# Fitting a helical minibinder to a bacterial 3'-5' exonuclease

The surface covered on this bacterial 3'-5' exonuclease ran from an acidic strand, across an exposed loop, to the hydrophobic faces of neighboring helices. A 67-residue minibinder lay against it, using its N-terminus and its first and third helices.

Target sequence: MTGIIKNEAEILQEFPADYTILDIETTGLSPYKCEIIELSAIKVRNDCIVDKFSSLVKPDRSINSFITGLTGITNDMVESAPDITAVLPEFMKFIENDCVLGHNVSFDIRFIAANLKKHFSGEFKNSRLDTMYLSKRYCTLPNHKLESLANHYNVNTKGHHRAMNDCMMTFEVYKNIKNDVINSANEVV

Starting binder: MNQFDRLQAFVDDYRKKDESTAAMMQRALDSVRTPEQAERLWDLFMEARDKNLPNAEIIRRLREFMQ

A model of the two together, with the target as the first chain:
């Protein structure tokens, strides 16, 4: 019983029930040289999905064939999409002041922050939580990639590499890590 | 998709072309500690692809990257 009092209360603080998951697709790795081409988010309240946001983004420069092969996002798909200055304000409105959750989420935040600064003189101020961090802390796996975690927990990986599908995978992975950690803390000795 | 997954996907795809060069790419990827290093490695991978660099030149640049 001692593990329940000490571990469960501390664990629940580390695993919030209210948050917004986000994921992006980009034309490369540098937020200063490359562009966001997809923004997706899932709003979660009391551990339940309550709303979703997804938009393609028209980039200034063409998407190369390696990026298209990786993401499934083509130049034809983004031709009629809104640009970053149209999408980003609506995306930030959706996120509100939530804690943001993602897998290696600092990558996504660097792109969002760079675009907020460049186009709106804004800042990204939301707190963050990272399923990669949680995996390294609580999971014994050869690696902590999102797909590896999804496979470990028998989470559907269909459509992996599109932003909304990765948001859904992150949601399920997070819930499984949380449940495993809570269940381990509640075991009777 | 984060930078780690993108870099790894390039390495895995390059392995179909040349295993020894891809092994060196993997060692370079495993040496990455900062976002700036990840960006530099990506730039090297994209240049190698876009200019069809010889494998010997790729290996030379990867060794320089890891120093």
């Amino acid at each position: 019983m001692t593990g329940i009092i000490k571990n469960e209360a501390e664990i629940l603080q580390e695993f919030p029930a209210d948050y917004t998951i986000l994921d992006i697709e980009t034309t490369g790795l540098s937020p200063y040289k490359c562009e966001i081409i997809e923004l997706s988010a899932i709003k979660v309240r009391n551990d339940c999905i309550v709303d979703k946001f997804s938009s393609l983004v028209k980039p200034d420069r063409s998407i190369n064939s390696f990026i298209t092969g990786l993401t499934g996002i083509t130049n034809d798909m983004v031709e009629s999409a809104p640009d970053i200055t149209a999408v980003l304000p609506e995306f930030m409105k959706f996120i509100e002041n939530d804690c943001v959750l993602g897998h290696n989420v600092s990558f996504d935040i660097r792109f969002i922050a760079a675009n907020l600064k460049k186009h709106f003189s804004g800042e990204f101020k939301n707190s963050r939580l990272d399923t990669m961090y949680l995996s390294k802390r609580y999971c014994t796996l050869p690696n902590h990639k999102l797909e590896s975690l999804a496979n470990h927990y028998n989470v559907n990986t269909k459509g992996h590499h599109r932003a909304m599908n990765d948001c859904m995978m992150t949601f399920e992975v997070y819930k499984n890590i949380k449940n495993d950690v809570i269940n381990s803390a509640n075991e009777v000795v | 998709m984060n930078q780690f997954d993108r870099l790894q996907a390039f390495v895995d795809d390059y392995r179909k072309k040349d295993e020894s060069t891809a092994a060196m790419m993997q060692r370079a990827l495993d040496s990455v500690r900062t976002p700036e290093q990840a960006e530099r490695l990506w730039d090297l991978f994209m240049e190698a692809r876009d200019k069809n660099l010889p494998n010997a030149e790729i290996i030379r640049r990867l060794r320089e990257f890891m120093q």

All structures and outcomes here were computed, with each change judged by how a model rated the interface, so nothing was measured. Each step was made on the best design so far, called the reference, and compared with it. Changes always refer to binder residues.

## The N-terminal end and the F66 face

In the first step, M1A+F10Y weakened the modelled interaction. M1 had packed against target L70 and H161. Alanine kept the backbone hydrogen bonds to target D23, I24 and E25 but gave up that packing, and binder Q3 lost its hydrogen bond to target N104. Y10, in helix 1, leaned on target F66 as phenylalanine had. The missing methionine was a plausible cause, although the changes were not tested separately.

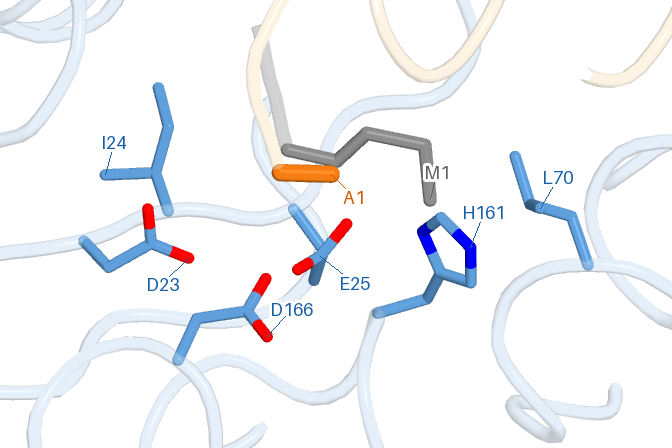
M1A beside target D23, I24, E25, L70, H161 and D166, with the old side chain gray, the new one orange and target residues blue. The close-ups each come from a single predicted structure, whose polar contacts are dashed; some don't hold up in repeat predictions, and the text doesn't count them.

Q3E, early in helix 1, left predicted binding about the same. Glutamate preserved the packing on target L29 and F107 and the hydrogen bond to N104. It also formed a salt bridge with target R110, but binder E39 lost its own bridge to that arginine, so the trade may have cancelled out. Q3 stayed.

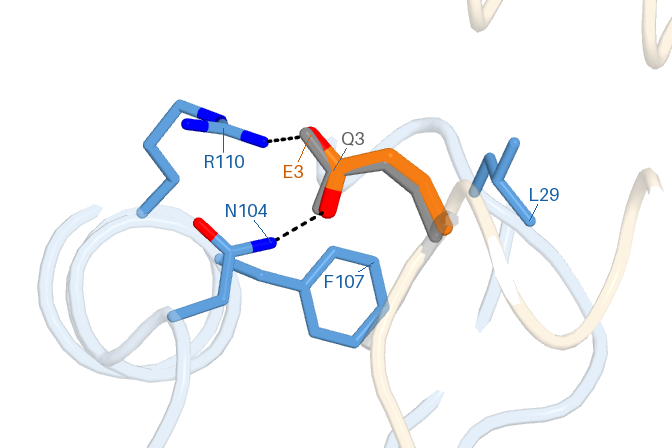
Q3E with target L29, N104, F107 and R110.

M46K, in helix 3, was predicted to destabilize the complex severely. Methionine had rested on target F66, whereas the lysine variant could not be placed with confidence. Burying a charge at a hydrophobic contact is costly, which might explain this, but there was no reliable structure to check.

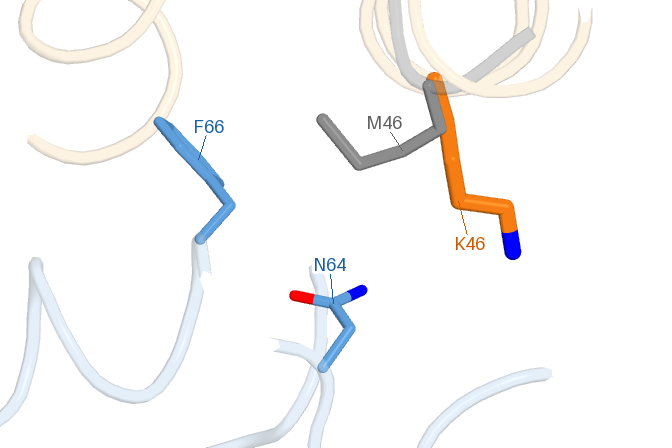
M46K near target N64 and F66.

With N2D, the modelled interaction got stronger. Asparagine in the N-terminal loop had only packed against target N104, while aspartate also hydrogen-bonded to it. A carboxylate is a good acceptor for an amide, and the added bond probably helped. This design became the reference.

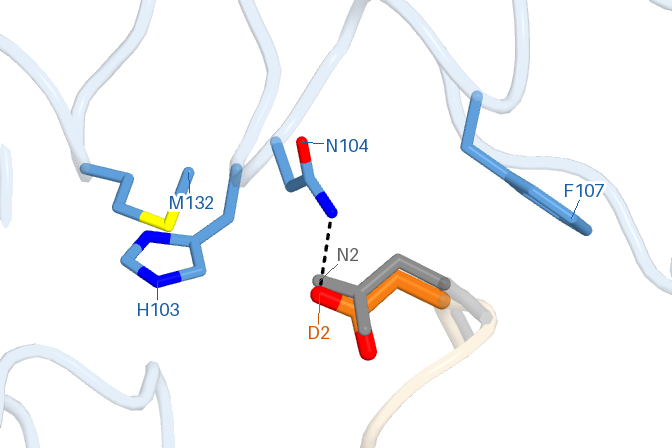
N2D with target H103, N104, F107 and M132.

## Helix 1 beside F66 and N104

F10L+D13A made no real difference to predicted binding. Leucine took over the packing on target F66, while alanine dropped a contact that D13 had hardly made. This suggested that position 10 did not need an aromatic ring. Neither change was kept.

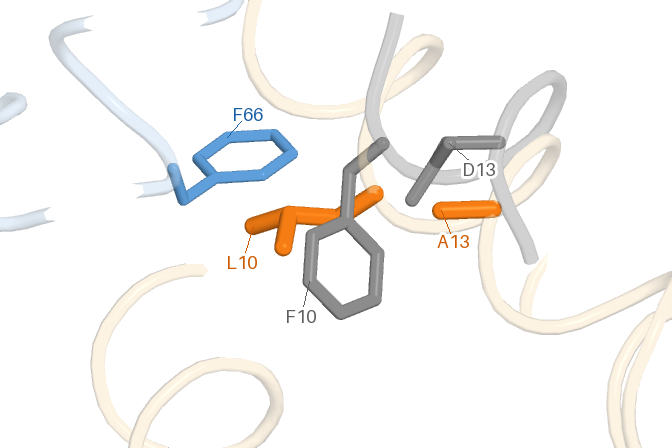
F10L+D13A beside target F66.

F4Y performed on a par with the reference in silico. Both rings merely grazed target N104, and the added hydroxyl found no steady partner on the target, so F4 remained.

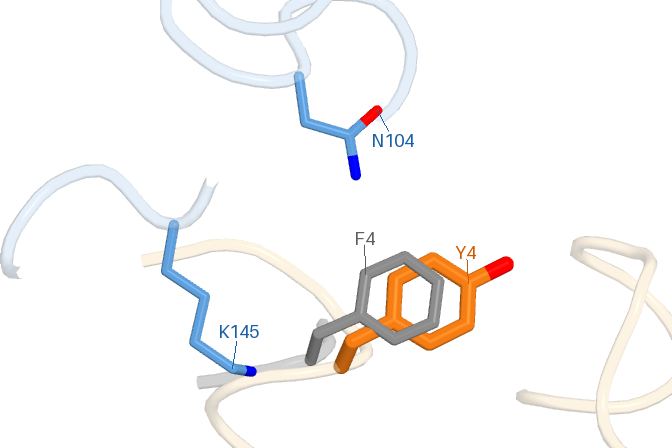
F4Y near target N104 and K145.

## Helix 3 along the target's loop and helix

Predicted binding was reduced by M46V. Valine made no lasting contact with the target, where methionine had reached F66. Since valine is hydrophobic too, its shorter reach was a likely cause, perhaps compounded by the poor fit of beta-branched residues in helices.

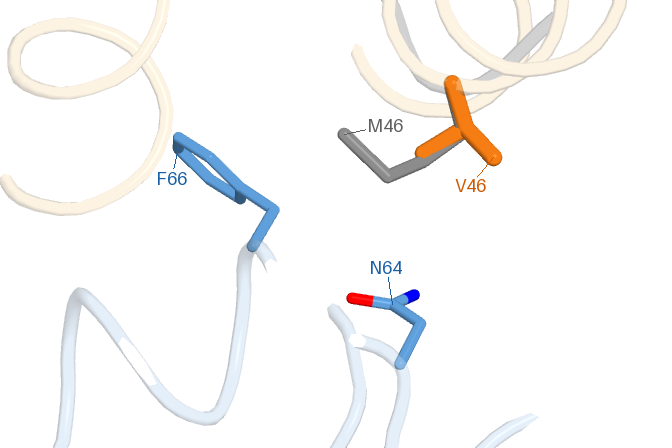
M46V near target N64 and F66.

The R49E step underperformed in silico. Arginine had lain along target N64 and F66 and hydrogen-bonded to S65, and glutamate held none of these contacts. No salt bridge had been involved, so lost length and packing may have mattered as much as the reversed charge.

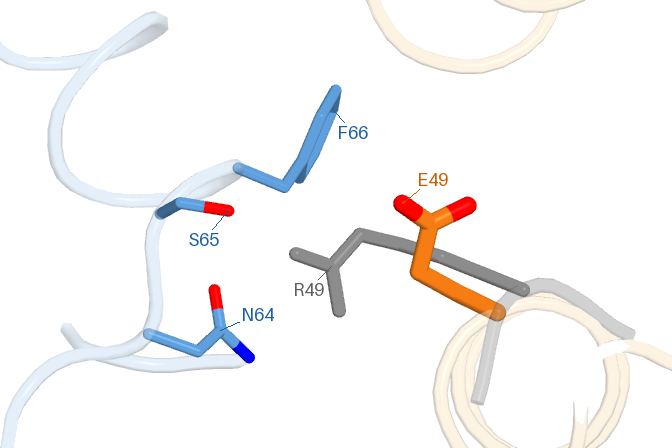
R49E with target N64, S65 and F66.

E39G made the modelled interaction much weaker. Glutamate had packed against target L29 and S30 and paired with R110. Glycine, having no side chain, lost all of this and may also have loosened helix 3. The step could not distinguish between these effects.

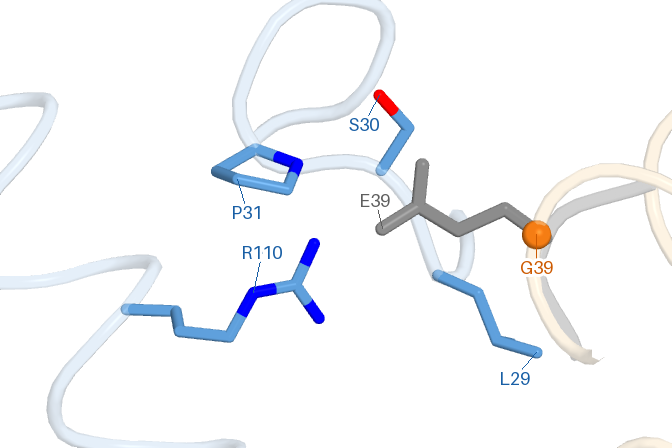
E39G with target L29, S30, P31 and R110.

## Both helices around L29 and F66

R6Y+R49Y was predicted to stabilize the complex. In helix 1, R6 had formed a salt bridge with target E25 and packed on L29, L70 and F107. Tyrosine kept that packing, extended it to target I67, and hydrogen-bonded to E25 and to both the side chain and backbone of T26. A ring tipped with a hydroxyl seemed suited to this hydrophobic pocket with its polar edge.

In helix 3, Y49 gave up packing on target N64, retained the contacts with S65 and F66, and added a hydrogen bond to the F66 backbone. Binder D13 also settled against target F66. Neither tyrosine could be credited alone, and both entered the reference.

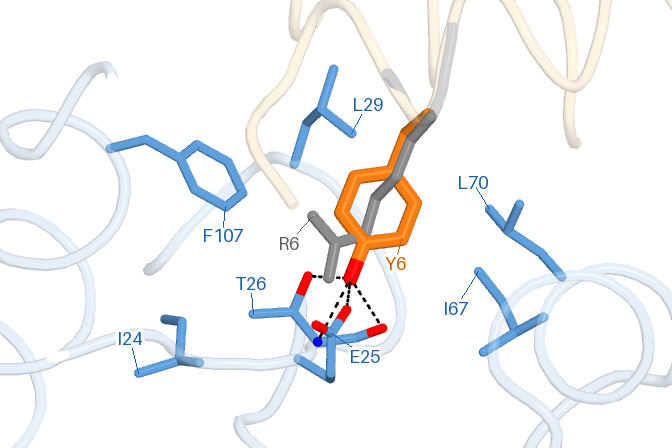
R6Y with target I24, E25, T26, L29, I67, L70 and F107.

F10W+E39M reduced predicted binding. W10 still touched target F66, and M39 still packed on target L29 and S30, but the salt bridge to R110 was gone. Binder P35 now touched that arginine, while binder Y49 lost its hold on target S65 and F66. The bulky tryptophan might have disturbed the packing around F66, though either change could have been responsible.

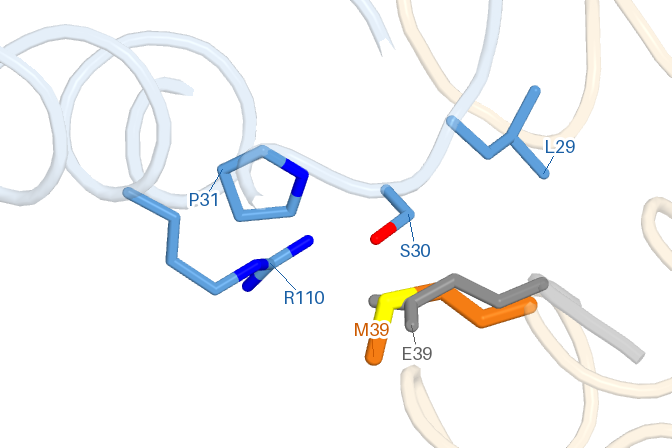
E39M with target L29, S30, P31 and R110.

Q3E, retried on this reference, again left the modelled interaction essentially unchanged and was not kept. E3 matched the glutamine's contacts with target L29, F107 and N104, this time without bridging to R110. Binder E39 still lost its bridge, and binder P35 packed on the arginine. That salt bridge therefore looked dispensable, at least in this setting.

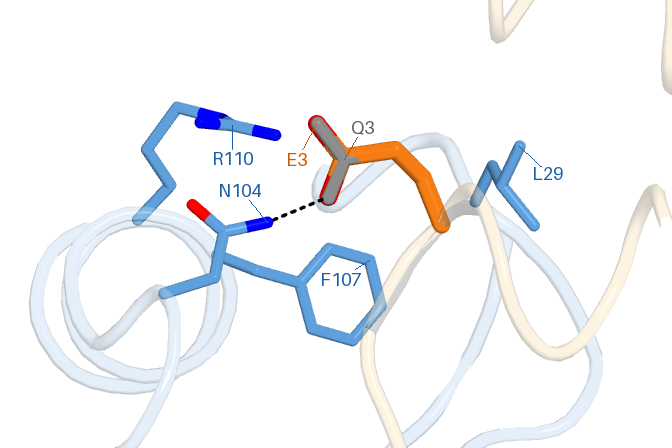
Q3E with target L29, N104, F107 and R110.

The W42F design outperformed the reference in silico and replaced it. The smaller ring in helix 3 stayed on target G28, L29 and I67 but let go of F66. Elsewhere, binder A9 gained packing on target F66, binder P35 on target R110, and binder M46 on target N64, although Y49 lost its bond to the target's F66 backbone. Removing bulk may have let the helices seat more comfortably.

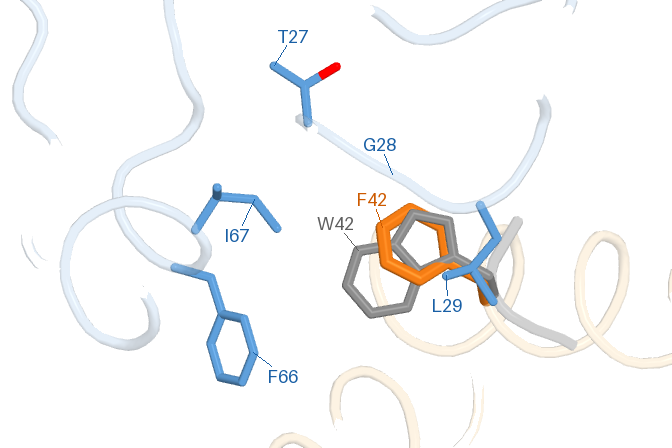
W42F with target T27, G28, L29, F66 and I67.

## The N104 and S65 edges

D2S was predicted to destabilize the complex. Serine still touched target N104 but lost aspartate's hydrogen bond to it and the packing on F107. Binder Q3 also lost its bond to N104, and binder P35 left R110. A new backbone hydrogen bond between binder M1 and target I24 did not make up for this. As with asparagine, the result pointed to the value of a carboxylate here.

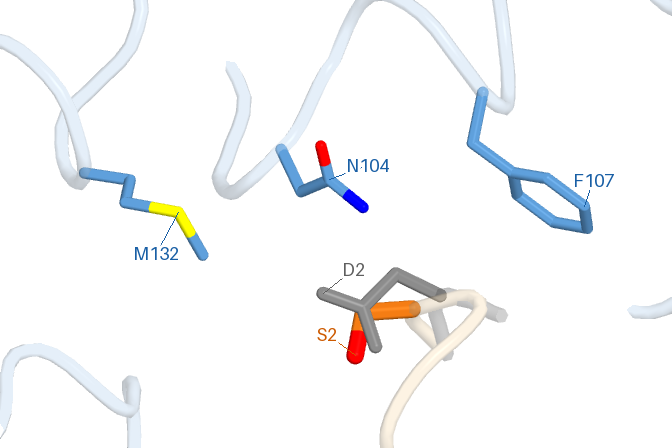
D2S with target N104, F107 and M132.

Predicted binding fell sharply with L7M+Y49F. M7, in helix 1, packed on target L29 as leucine had. F49 rested against target S65 and F66 but had no hydroxyl to bond with S65. Target F66 traded its contacts with binder A9 and D13 for F42 and M46, and binder P35 left target R110. These shifts did not clearly explain so large a drop or reveal which change caused it.

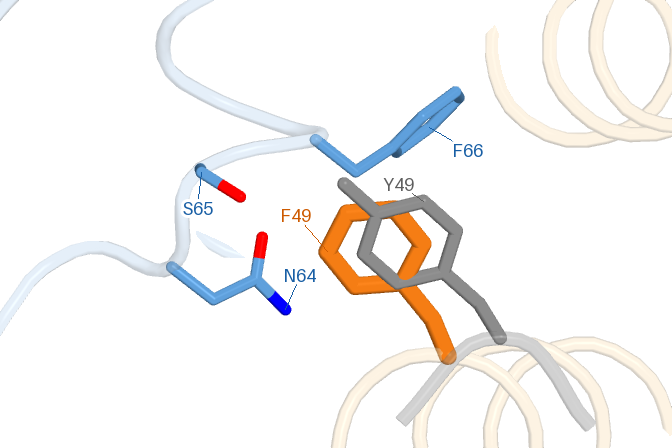
Y49F with target N64, S65 and F66.

Y49W had little effect on the modelled interaction, and tyrosine was retained. Tryptophan packed on target S65 and F66, also without the hydrogen bond. Either its broader ring compensated, or that bond was not central to the previous step's loss.

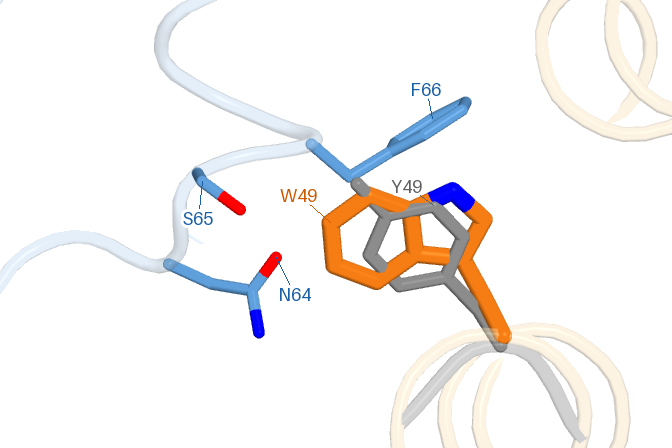
Y49W with target N64, S65 and F66.

## What this surface asks of a binder

The best design carried N2D+R6Y+W42F+R49Y. It far outperformed the start in silico, and its interface was predicted with confidence.

Final binder: MDQFDYLQAFVDDYRKKDESTAAMMQRALDSVRTPEQAERLFDLFMEAYDKNLPNAEIIRRLREFMQ

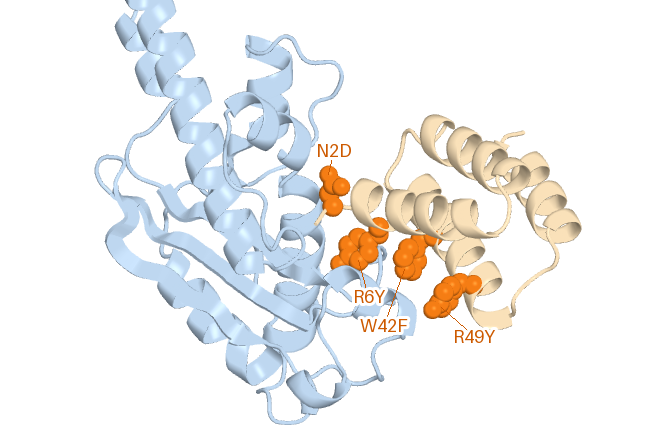
The whole final complex, with the target pale blue, the binder pale orange and side chains that differ from the start as orange spheres.

The predictions favored hydrophobic packing around target L29, F66, I67, L70 and F107, edged with hydrogen bonds. At binder position 42, phenylalanine was preferred to tryptophan. Position 46 called for a long, uncharged side chain such as methionine, which finished against target N64 and I67. Tyrosines at 6 and 49 were favored as a pair, reaching target T26 and S65 respectively, and tryptophan also served at 49.

At the edges, the predictions favored aspartate at binder position 2, facing target N104, and a side chain at 39 that covered target L29 and S30, as glutamate did. Positions 3, 4, 10 and 13 tolerated some substitutions without predicted gain.

The changes to avoid were lysine or valine at 46, glycine at 39, glutamate at 49 and serine at 2. M1A+F10Y, F10W+E39M and especially L7M+Y49F were also disfavored, but only as combinations.